Student: The target is a secreted protein, possibly just one domain of it, and the binder is a nanobody, numbered sequentially along its chain.

Target: MDLGSVIIAVAGVAGTLGGTFLTQRASERARRREIALLRDQEEGRENLLLRRTCYVEFNRAARQFTTALNKHLHVMRERAVEESDVEALEQAKADHRDRHSEAQMIAPDAVLARMSRVNRALSGVYGQVKRLERGAPEPGETTATAARDQAEIWNLLQAMRAAMRHDLGVTPEAPRPIAAPEPTAAPRPVETPEPIAAPARIPAAEPIAAAEPDGRPERRL

Starting design: QVQLVESGGGMVQPGGSLRLSCAASGFKLRISPMSWVRRAPGKGPEWVSTIGVDGTTTYYADSVKGRFTISRDNAKNTLYLQMNSLKPEDTALYYCARVRIVESPVTTYDHWGQGTQVTVSS

Predicted structure:
Amino acid sequence: MDLGSVIIAVAGVAGTLGGTFLTQRASERARRREIALLRDQEEGRENLLLRRTCYVEFNRAARQFTTALNKHLHVMRERAVEESDVEALEQAKADHRDRHSEAQMIAPDAVLARMSRVNRALSGVYGQVKRLERGAPEPGETTATAARDQAEIWNLLQAMRAAMRHDLGVTPEAPRPIAAPEPTAAPRPVETPEPIAAPARIPAAEPIAAAEPDGRPERRL
Amino acid sequence: QVQLVESGGGMVQPGGSLRLSCAASGFKLRISPMSWVRRAPGKGPEWVSTIGVDGTTTYYADSVKGRFTISRDNAKNTLYLQMNSLKPEDTALYYCARVRIVESPVTTYDHWGQGTQVTVSS
Repeated sequence: MDLGSVIIAVAGVAGTLGGTFLTQRASERARRREIALLRDQEEGRENLLLRRTCYVEFNRAARQFTTALNKHLHVMRERAVEESDVEALEQAKADHRDRHSEAQMIAPDAVLARMSRVNRALSGVYGQVKRLERGAPEPGETTATAARDQAEIWNLLQAMRAAMRHDLGVTPEAPRPIAAPEPTAAPRPVETPEPIAAPARIPAAEPIAAAEPDGRPERRL
Repeated sequence: QVQLVESGGGMVQPGGSLRLSCAASGFKLRISPMSWVRRAPGKGPEWVSTIGVDGTTTYYADSVKGRFTISRDNAKNTLYLQMNSLKPEDTALYYCARVRIVESPVTTYDHWGQGTQVTVSS
């Protein structure tokens, strides 16, 4: 056996073993990368589904609370509130609070900022409505001011849904940036409401036992 | 069915005191602001006092400030008006009214009682 044949045989065996080892290590690294990519795809899909559910439920709860506030304002324009009206509003508020708390764990900051703006607007209108209901309005608060602020919530909901749709990949463009809040006038303190003209709707029914001022016979209804 | 029934009226001398009561039924007093309104002989209705839902926010007409005190007992579903230092001009039929809404300068009502007569004379 000459030296050239031995050198060729050893080099061939060493090349085969080295090539097999490098190929096996490269194949294992490729397999680990593939497993990691598949895991990342699955987690991304699960996170998208979770955000979609969160957004659908928050939008539903916010719309229901907005509608409940509007209904409460309509009731107050027609009659005094009753216990069932109060309970319906409180239930809508509680459901919205719960959906907002859940969203804070899941929503990305851009969407959460829009949700928080909706929540602040809802809380502001709710405060006006409850003060009016309780007979303790702040200066200048009326059902008209509350209704105006309640009507603006629909615009905030629209902007929020645009941000949600962008985050879910439904629209190709980002929503318009949130405008800086406009300054609002501070409420003017009022210690006591003005004396109130009694409505013309004081009961027209005459007291049966009341004496007439000039001695006229009592009229029967 | 909402009902408001006033009681505690009567005849009293000037400087005397009376306490009016208003028993509410058919609704929970705790959810409604309430008012006392009076009507003197030959005159229109005059607002006297309003109490908010929490029982601490109270409003009085200038003619009764410092003499009258409105209060509520939500457990008894009853509104009160303590009237002290009564004057002949306080003579009126006193009504308990359920407030629909308070919007300065106007308060509107959706239910009234039948009233209780207060007469202040020597």

How does this nanobody sit on the target?

Tutor: It has no reliable placement, so no contacts can be assigned to it. All structures and binding outcomes here are computed predictions, and none is an experimental measurement.

Student: What does leucine in place of Val53, in the binder's CDR2, do?

Tutor: It is expected to hurt. Leucine is a longer hydrophobic side chain, but neither design settles on the target, so contacts cannot explain the difference.

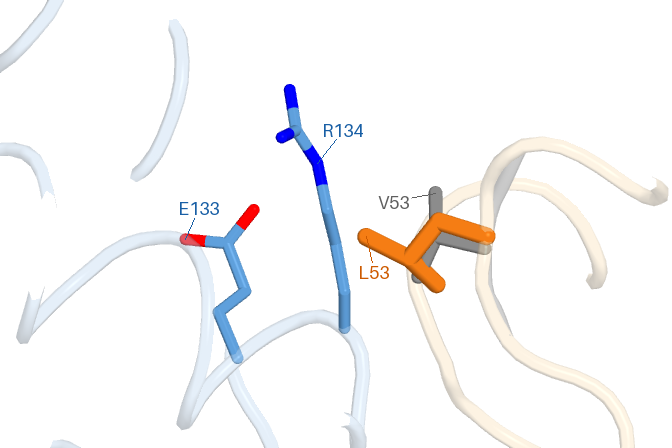
Leucine (orange) in place of Val53 (gray), with target Glu133 and Arg134 in blue. The close-ups each come from a single predicted structure, whose polar contacts are dashed; the text goes by what most predictions agree on, which may be fewer bonds.

Student: And asparagine in place of Arg30, in CDR1?

Tutor: That is also expected to hurt relative to the start. A long, positive side chain becomes short and neutral, and the placement stays uncertain.

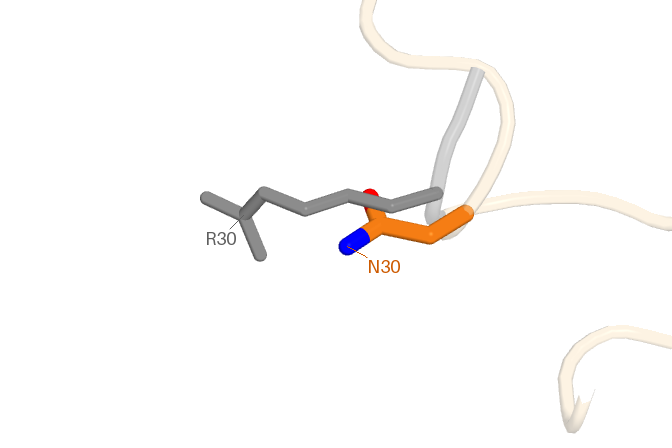
Asparagine in place of Arg30, with no target residue near enough to draw.

Student: What about aspartate in place of Arg100, in CDR3?

Tutor: This charge reversal is expected to hurt. The arginine may be useful, though without a dependable pose that is only an inference.

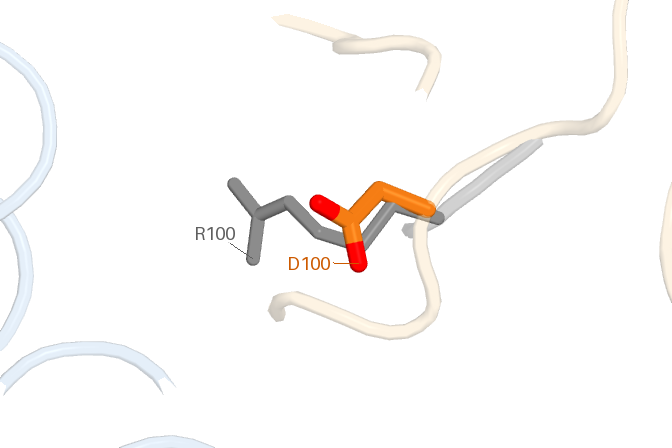
Aspartate in place of Arg100, with no target residue close enough to show.

Student: Next door, alanine in place of Ile101?

Tutor: It is expected to hurt too. Most of a hydrophobic side chain disappears, but there is still no settled interface to interpret. The start remains the running best.

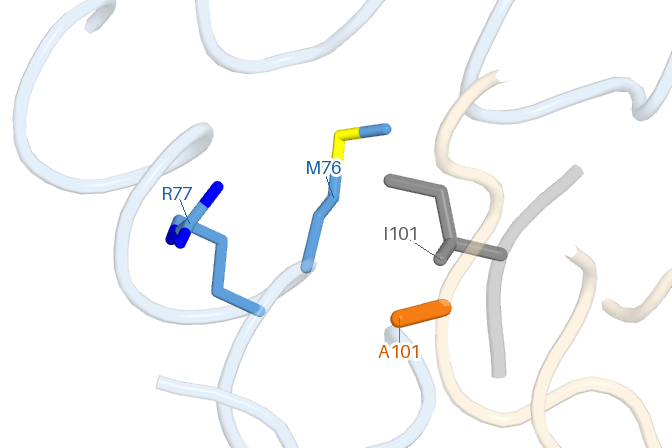
Alanine in place of Ile101, with target Met76 and Arg77.

Student: How does threonine in place of Val53 fare?

Tutor: It is expected to help greatly, and this design becomes the running best. The nanobody now has a defined pose, with Thr53 resting against target Arg134 and their backbones sharing a hydrogen bond. Threonine keeps valine's compact, branched shape while exchanging a methyl for a hydroxyl, which may suit this charged helix end. The backbone bond does not involve that hydroxyl, so its benefit may be indirect.

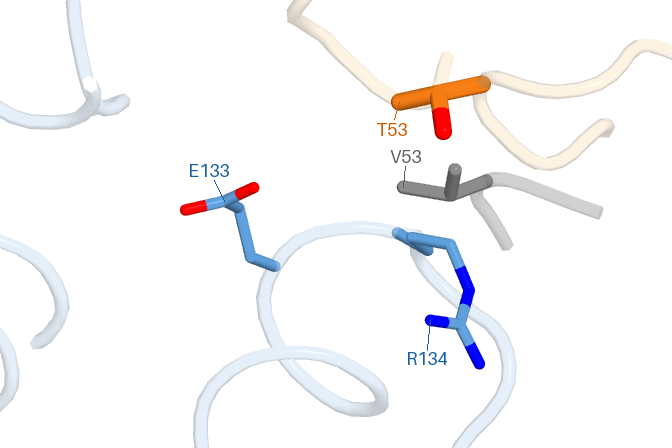
Threonine in place of Val53, with target Glu133 and Arg134.

Student: And glutamine in place of Thr53?

Tutor: Glutamine is expected to hurt badly. The pose becomes uncertain again, along with the contacts to target Arg134. Since valine, leucine and glutamine all trail threonine, the position seems to need compactness and polarity together. Thr53 stays.

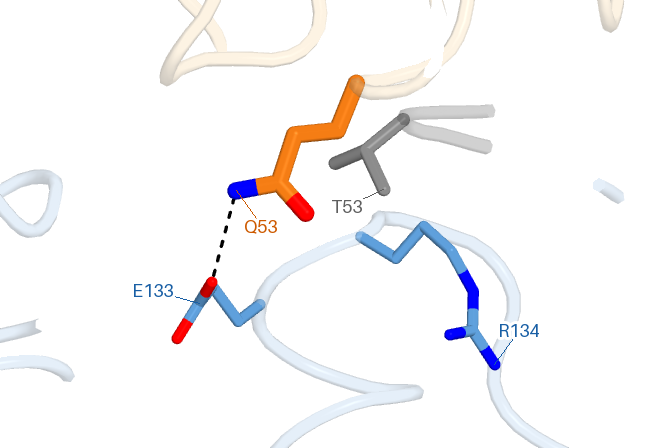
Glutamine in place of Thr53, with target Glu133 and Arg134.

Student: In CDR3, what about tyrosine in place of Arg98?

Tutor: That substitution is expected to hurt a great deal. Arg98 lies against target Ala80 in the running best, whereas the tyrosine design has no trustworthy placement. A rigid, neutral ring may be a poor substitute for a flexible, positive chain.

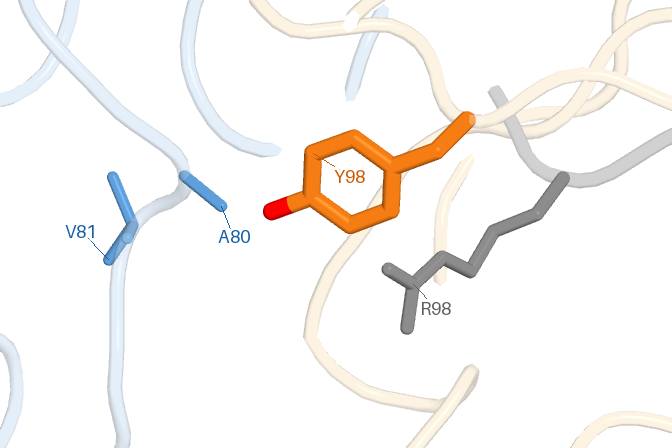
Tyrosine in place of Arg98, with target Ala80 and Val81.

Student: And glutamate in place of Arg98?

Tutor: It too is expected to hurt severely, and the pose that brings this position against target Ala80 is no longer reliable. That stretch of target includes Glu78, Glu82 and Glu83, so losing a positive charge could explain both results. Arg98 is kept.

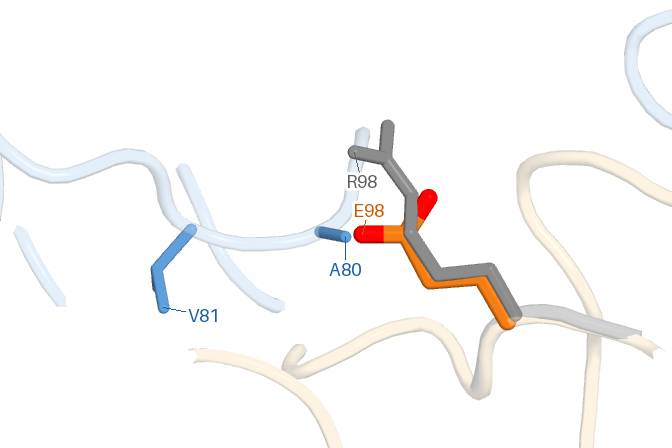
Glutamate in place of Arg98, overlaid on the earlier pose with target Ala80 and Val81.

Student: What happens with threonine in place of Tyr59, in CDR2?

Tutor: It is expected to make little difference. Tyr59 hydrogen-bonds to the backbone of target Gly135, while the shorter threonine finds no lasting partner and the binder shifts. That bond appears dispensable, but the running best keeps its tyrosine.

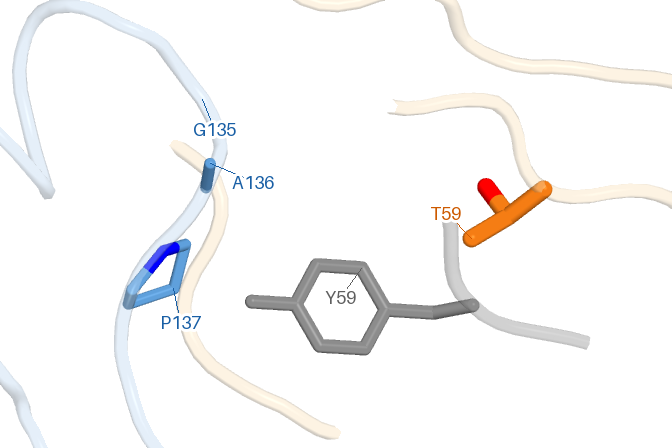
Threonine in place of Tyr59, with target Gly135, Ala136 and Pro137.

Student: How about tyrosine in place of Ile31, in CDR1?

Tutor: This one is expected to help, and it joins Thr53 in the running best. Isoleucine touches target Glu82 and Glu83; in an adjusted pose, tyrosine touches Glu83 and Val86. Reaching that hydrophobic valine with the ring may outweigh the loss of a salt bridge between binder Arg30 and target Glu83.

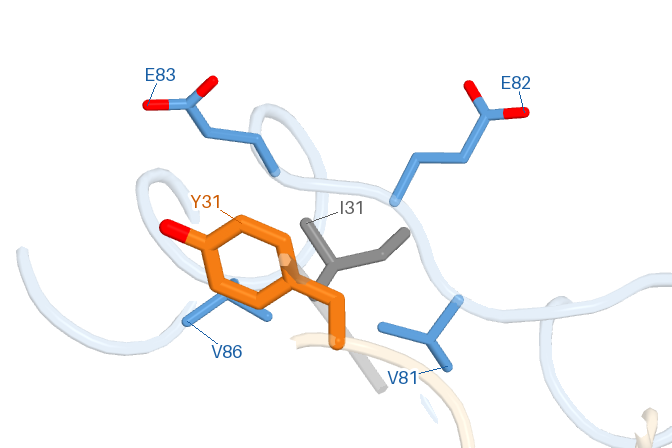
Tyrosine in place of Ile31, with target Val81, Glu82, Glu83 and Val86.

Student: And isoleucine in place of Val102, in CDR3?

Tutor: Isoleucine is expected to help and is carried forward. Valine meets only target Gly135, whereas isoleucine also reaches Pro137 as the pose moves. Its extra carbon plausibly adds nonpolar contact with the proline ring.

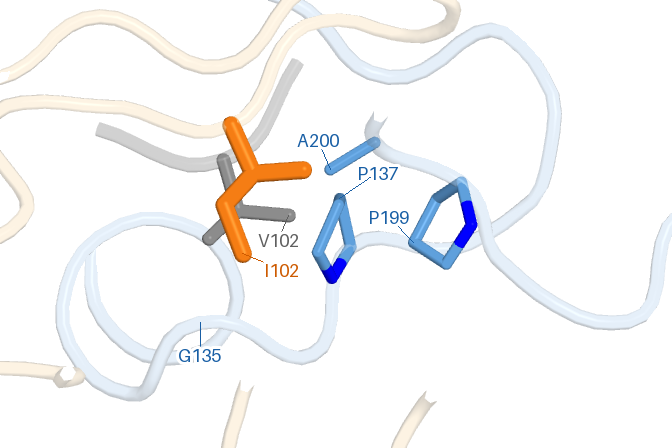
Isoleucine in place of Val102, with target Gly135, Pro137, Pro199 and Ala200.

Student: What does phenylalanine in place of Pro105 do in that loop?

Tutor: It is expected to hurt sharply. Proline has no consistent target contact, while phenylalanine meets target Glu194 and Ala198. The binder moves, bringing its Trp47 against target Pro199 and its Trp112 against target Pro207, but separating its Ile101 from target Leu132. Proline may hold CDR3 in a useful shape, which the added contacts seemingly cannot replace.

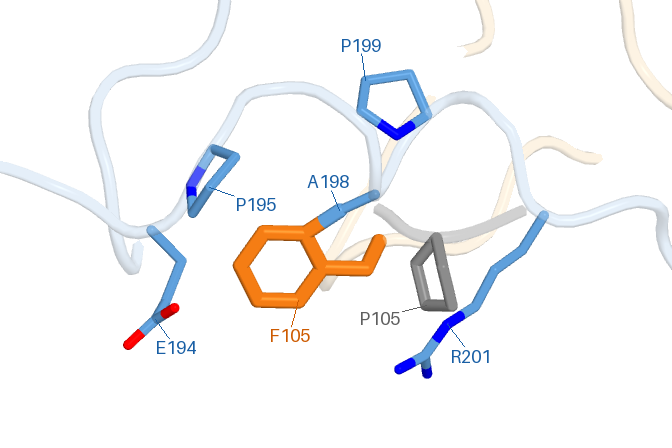
Phenylalanine in place of Pro105, with target Glu194, Ala198 and Pro199.

Student: What about tryptophan in place of Ile102?

Tutor: Tryptophan is expected to hurt. It touches the same target residues, Gly135 and Pro137, but the pose changes and binder Ile101 loses target Leu132. The bulky ring may displace its neighbour without gaining a partner of its own.

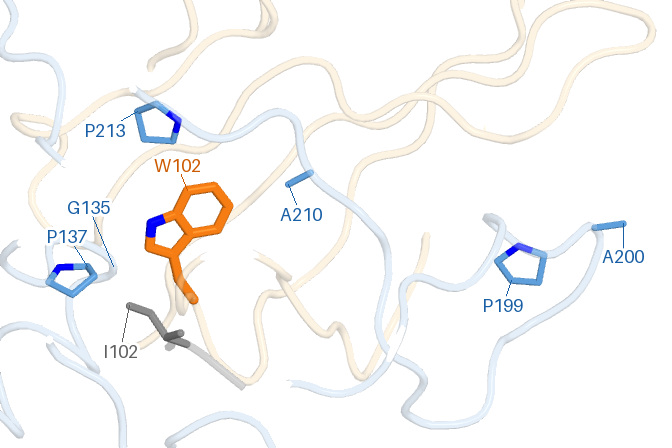
Tryptophan in place of Ile102, with target residues including Gly135 and Pro137.

Student: And serine in place of Glu103, also in CDR3?

Tutor: That is expected to hurt greatly. Glu103 lies against target Thr142 and hydrogen-bonds to both the backbone and side chain of Thr143. Serine, probably too short, keeps none of this. As the binder shifts, its Lys28 leaves target Glu83, and its Arg100 and Asp110 lose hydrogen bonds to the backbones of target Met76 and Ala80, respectively. Glu103 thus looks like an anchor for the wider interface.

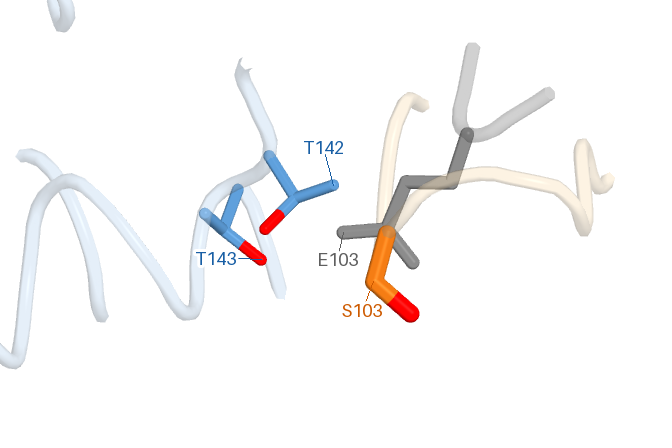
Serine in place of Glu103, with target Thr142 and Thr143.

Student: How does leucine in place of Ile102 compare?

Tutor: It is expected to hurt. The pose shifts, yet leucine still touches target Gly135 and Pro137, so the contacts offer no clear explanation. The two side chains are isomers, which suggests that the branch position matters. Ile102 stays.

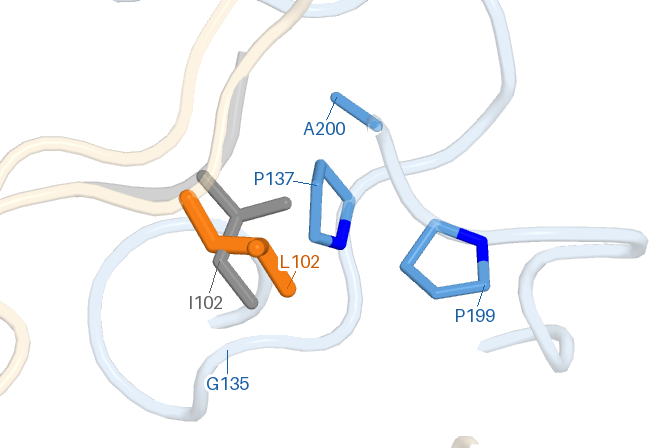
Leucine in place of Ile102, with target Gly135, Pro137, Pro199 and Ala200.

Student: In CDR2, what about aspartate in place of Gly52?

Tutor: The substitution is expected to hurt. Glycine only grazes target Arg134, while aspartate presses against it and forms a salt bridge in a shifted pose. That looks favorable on its own, so perhaps fitting a side chain here costs more than the charge pair returns.

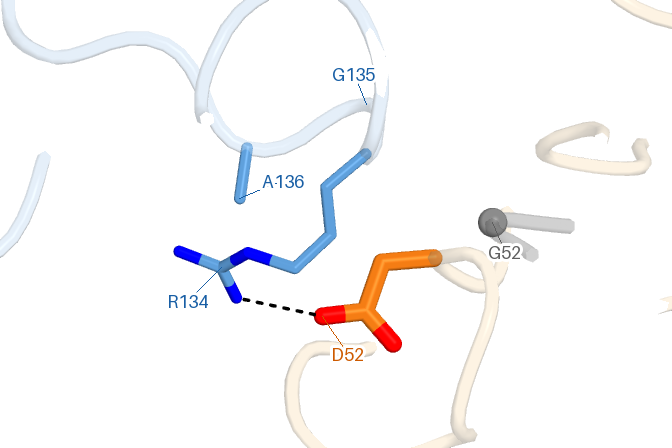
Aspartate in place of Gly52, with target Arg134, Gly135 and Ala136.

Student: And tryptophan in place of Tyr31?

Tutor: It is expected to hurt. In the running best, Tyr31 now touches target Glu82 as well as Glu83 and Val86; tryptophan keeps only the latter two. The binder also shifts, parting its Lys28 from target Glu83 and its Arg98 from target Ala80, and its Arg100 loses the bond to the target Met76 backbone. The larger ring may not fit alongside those contacts.

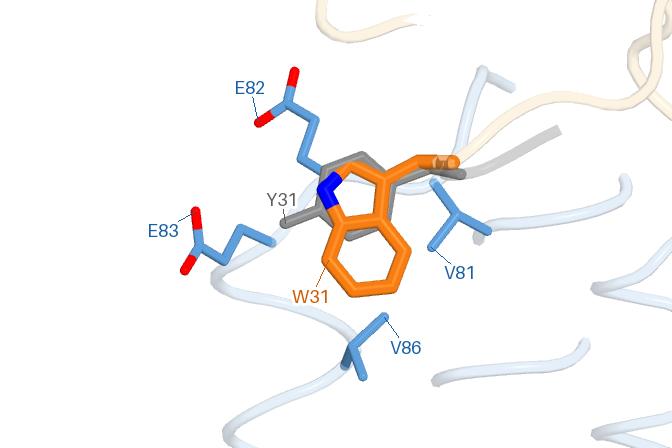
Tryptophan in place of Tyr31, with target Val81, Glu82, Glu83 and Val86.

Student: Which design is best overall?

Tutor: The one with tyrosine in place of Ile31, threonine in place of Val53 and isoleucine in place of Val102. It is predicted to bind far better than the start, with a confidently modelled interface.

Its sequence is: QVQLVESGGGMVQPGGSLRLSCAASGFKLRYSPMSWVRRAPGKGPEWVSTIGTDGTTTYYADSVKGRFTISRDNAKNTLYLQMNSLKPEDTALYYCARVRIIESPVTTYDHWGQGTQVTVSS

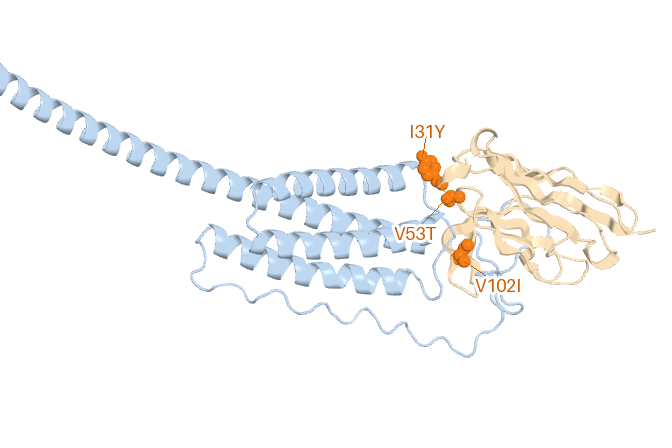
The whole complex, with the target pale blue, the binder pale orange, and binder side chains Tyr31, Thr53 and Ile102 as orange spheres.

Student: So what does this target want from a binder?

Tutor: The predictions favor an interface carried largely by CDR3. Positive Arg98 pairs with target Glu82, and Arg100 hydrogen-bonds to the backbones of target Met76 and Arg77. Hydrophobic Ile101 sits against target Met76, Leu132 and Thr143, Ile102 fits target Gly135 and Pro137, and Glu103 has the reach to bond with target Thr143.

Around that core, they favor compact, polar threonine at binder position 53 beside target Arg134, and tyrosine's single ring at 31 against target Glu82, Glu83 and Val86. Binder Lys28 adds a salt bridge to target Glu83.

They disfavor removing the binder's positive charges at 30, 98 or 100, shortening 101 or 103, putting leucine or glutamine at 53, and using tryptophan at 31 or 102. They also favor keeping binder Gly52 and Pro105, whose replacements gain contacts yet are expected to weaken binding.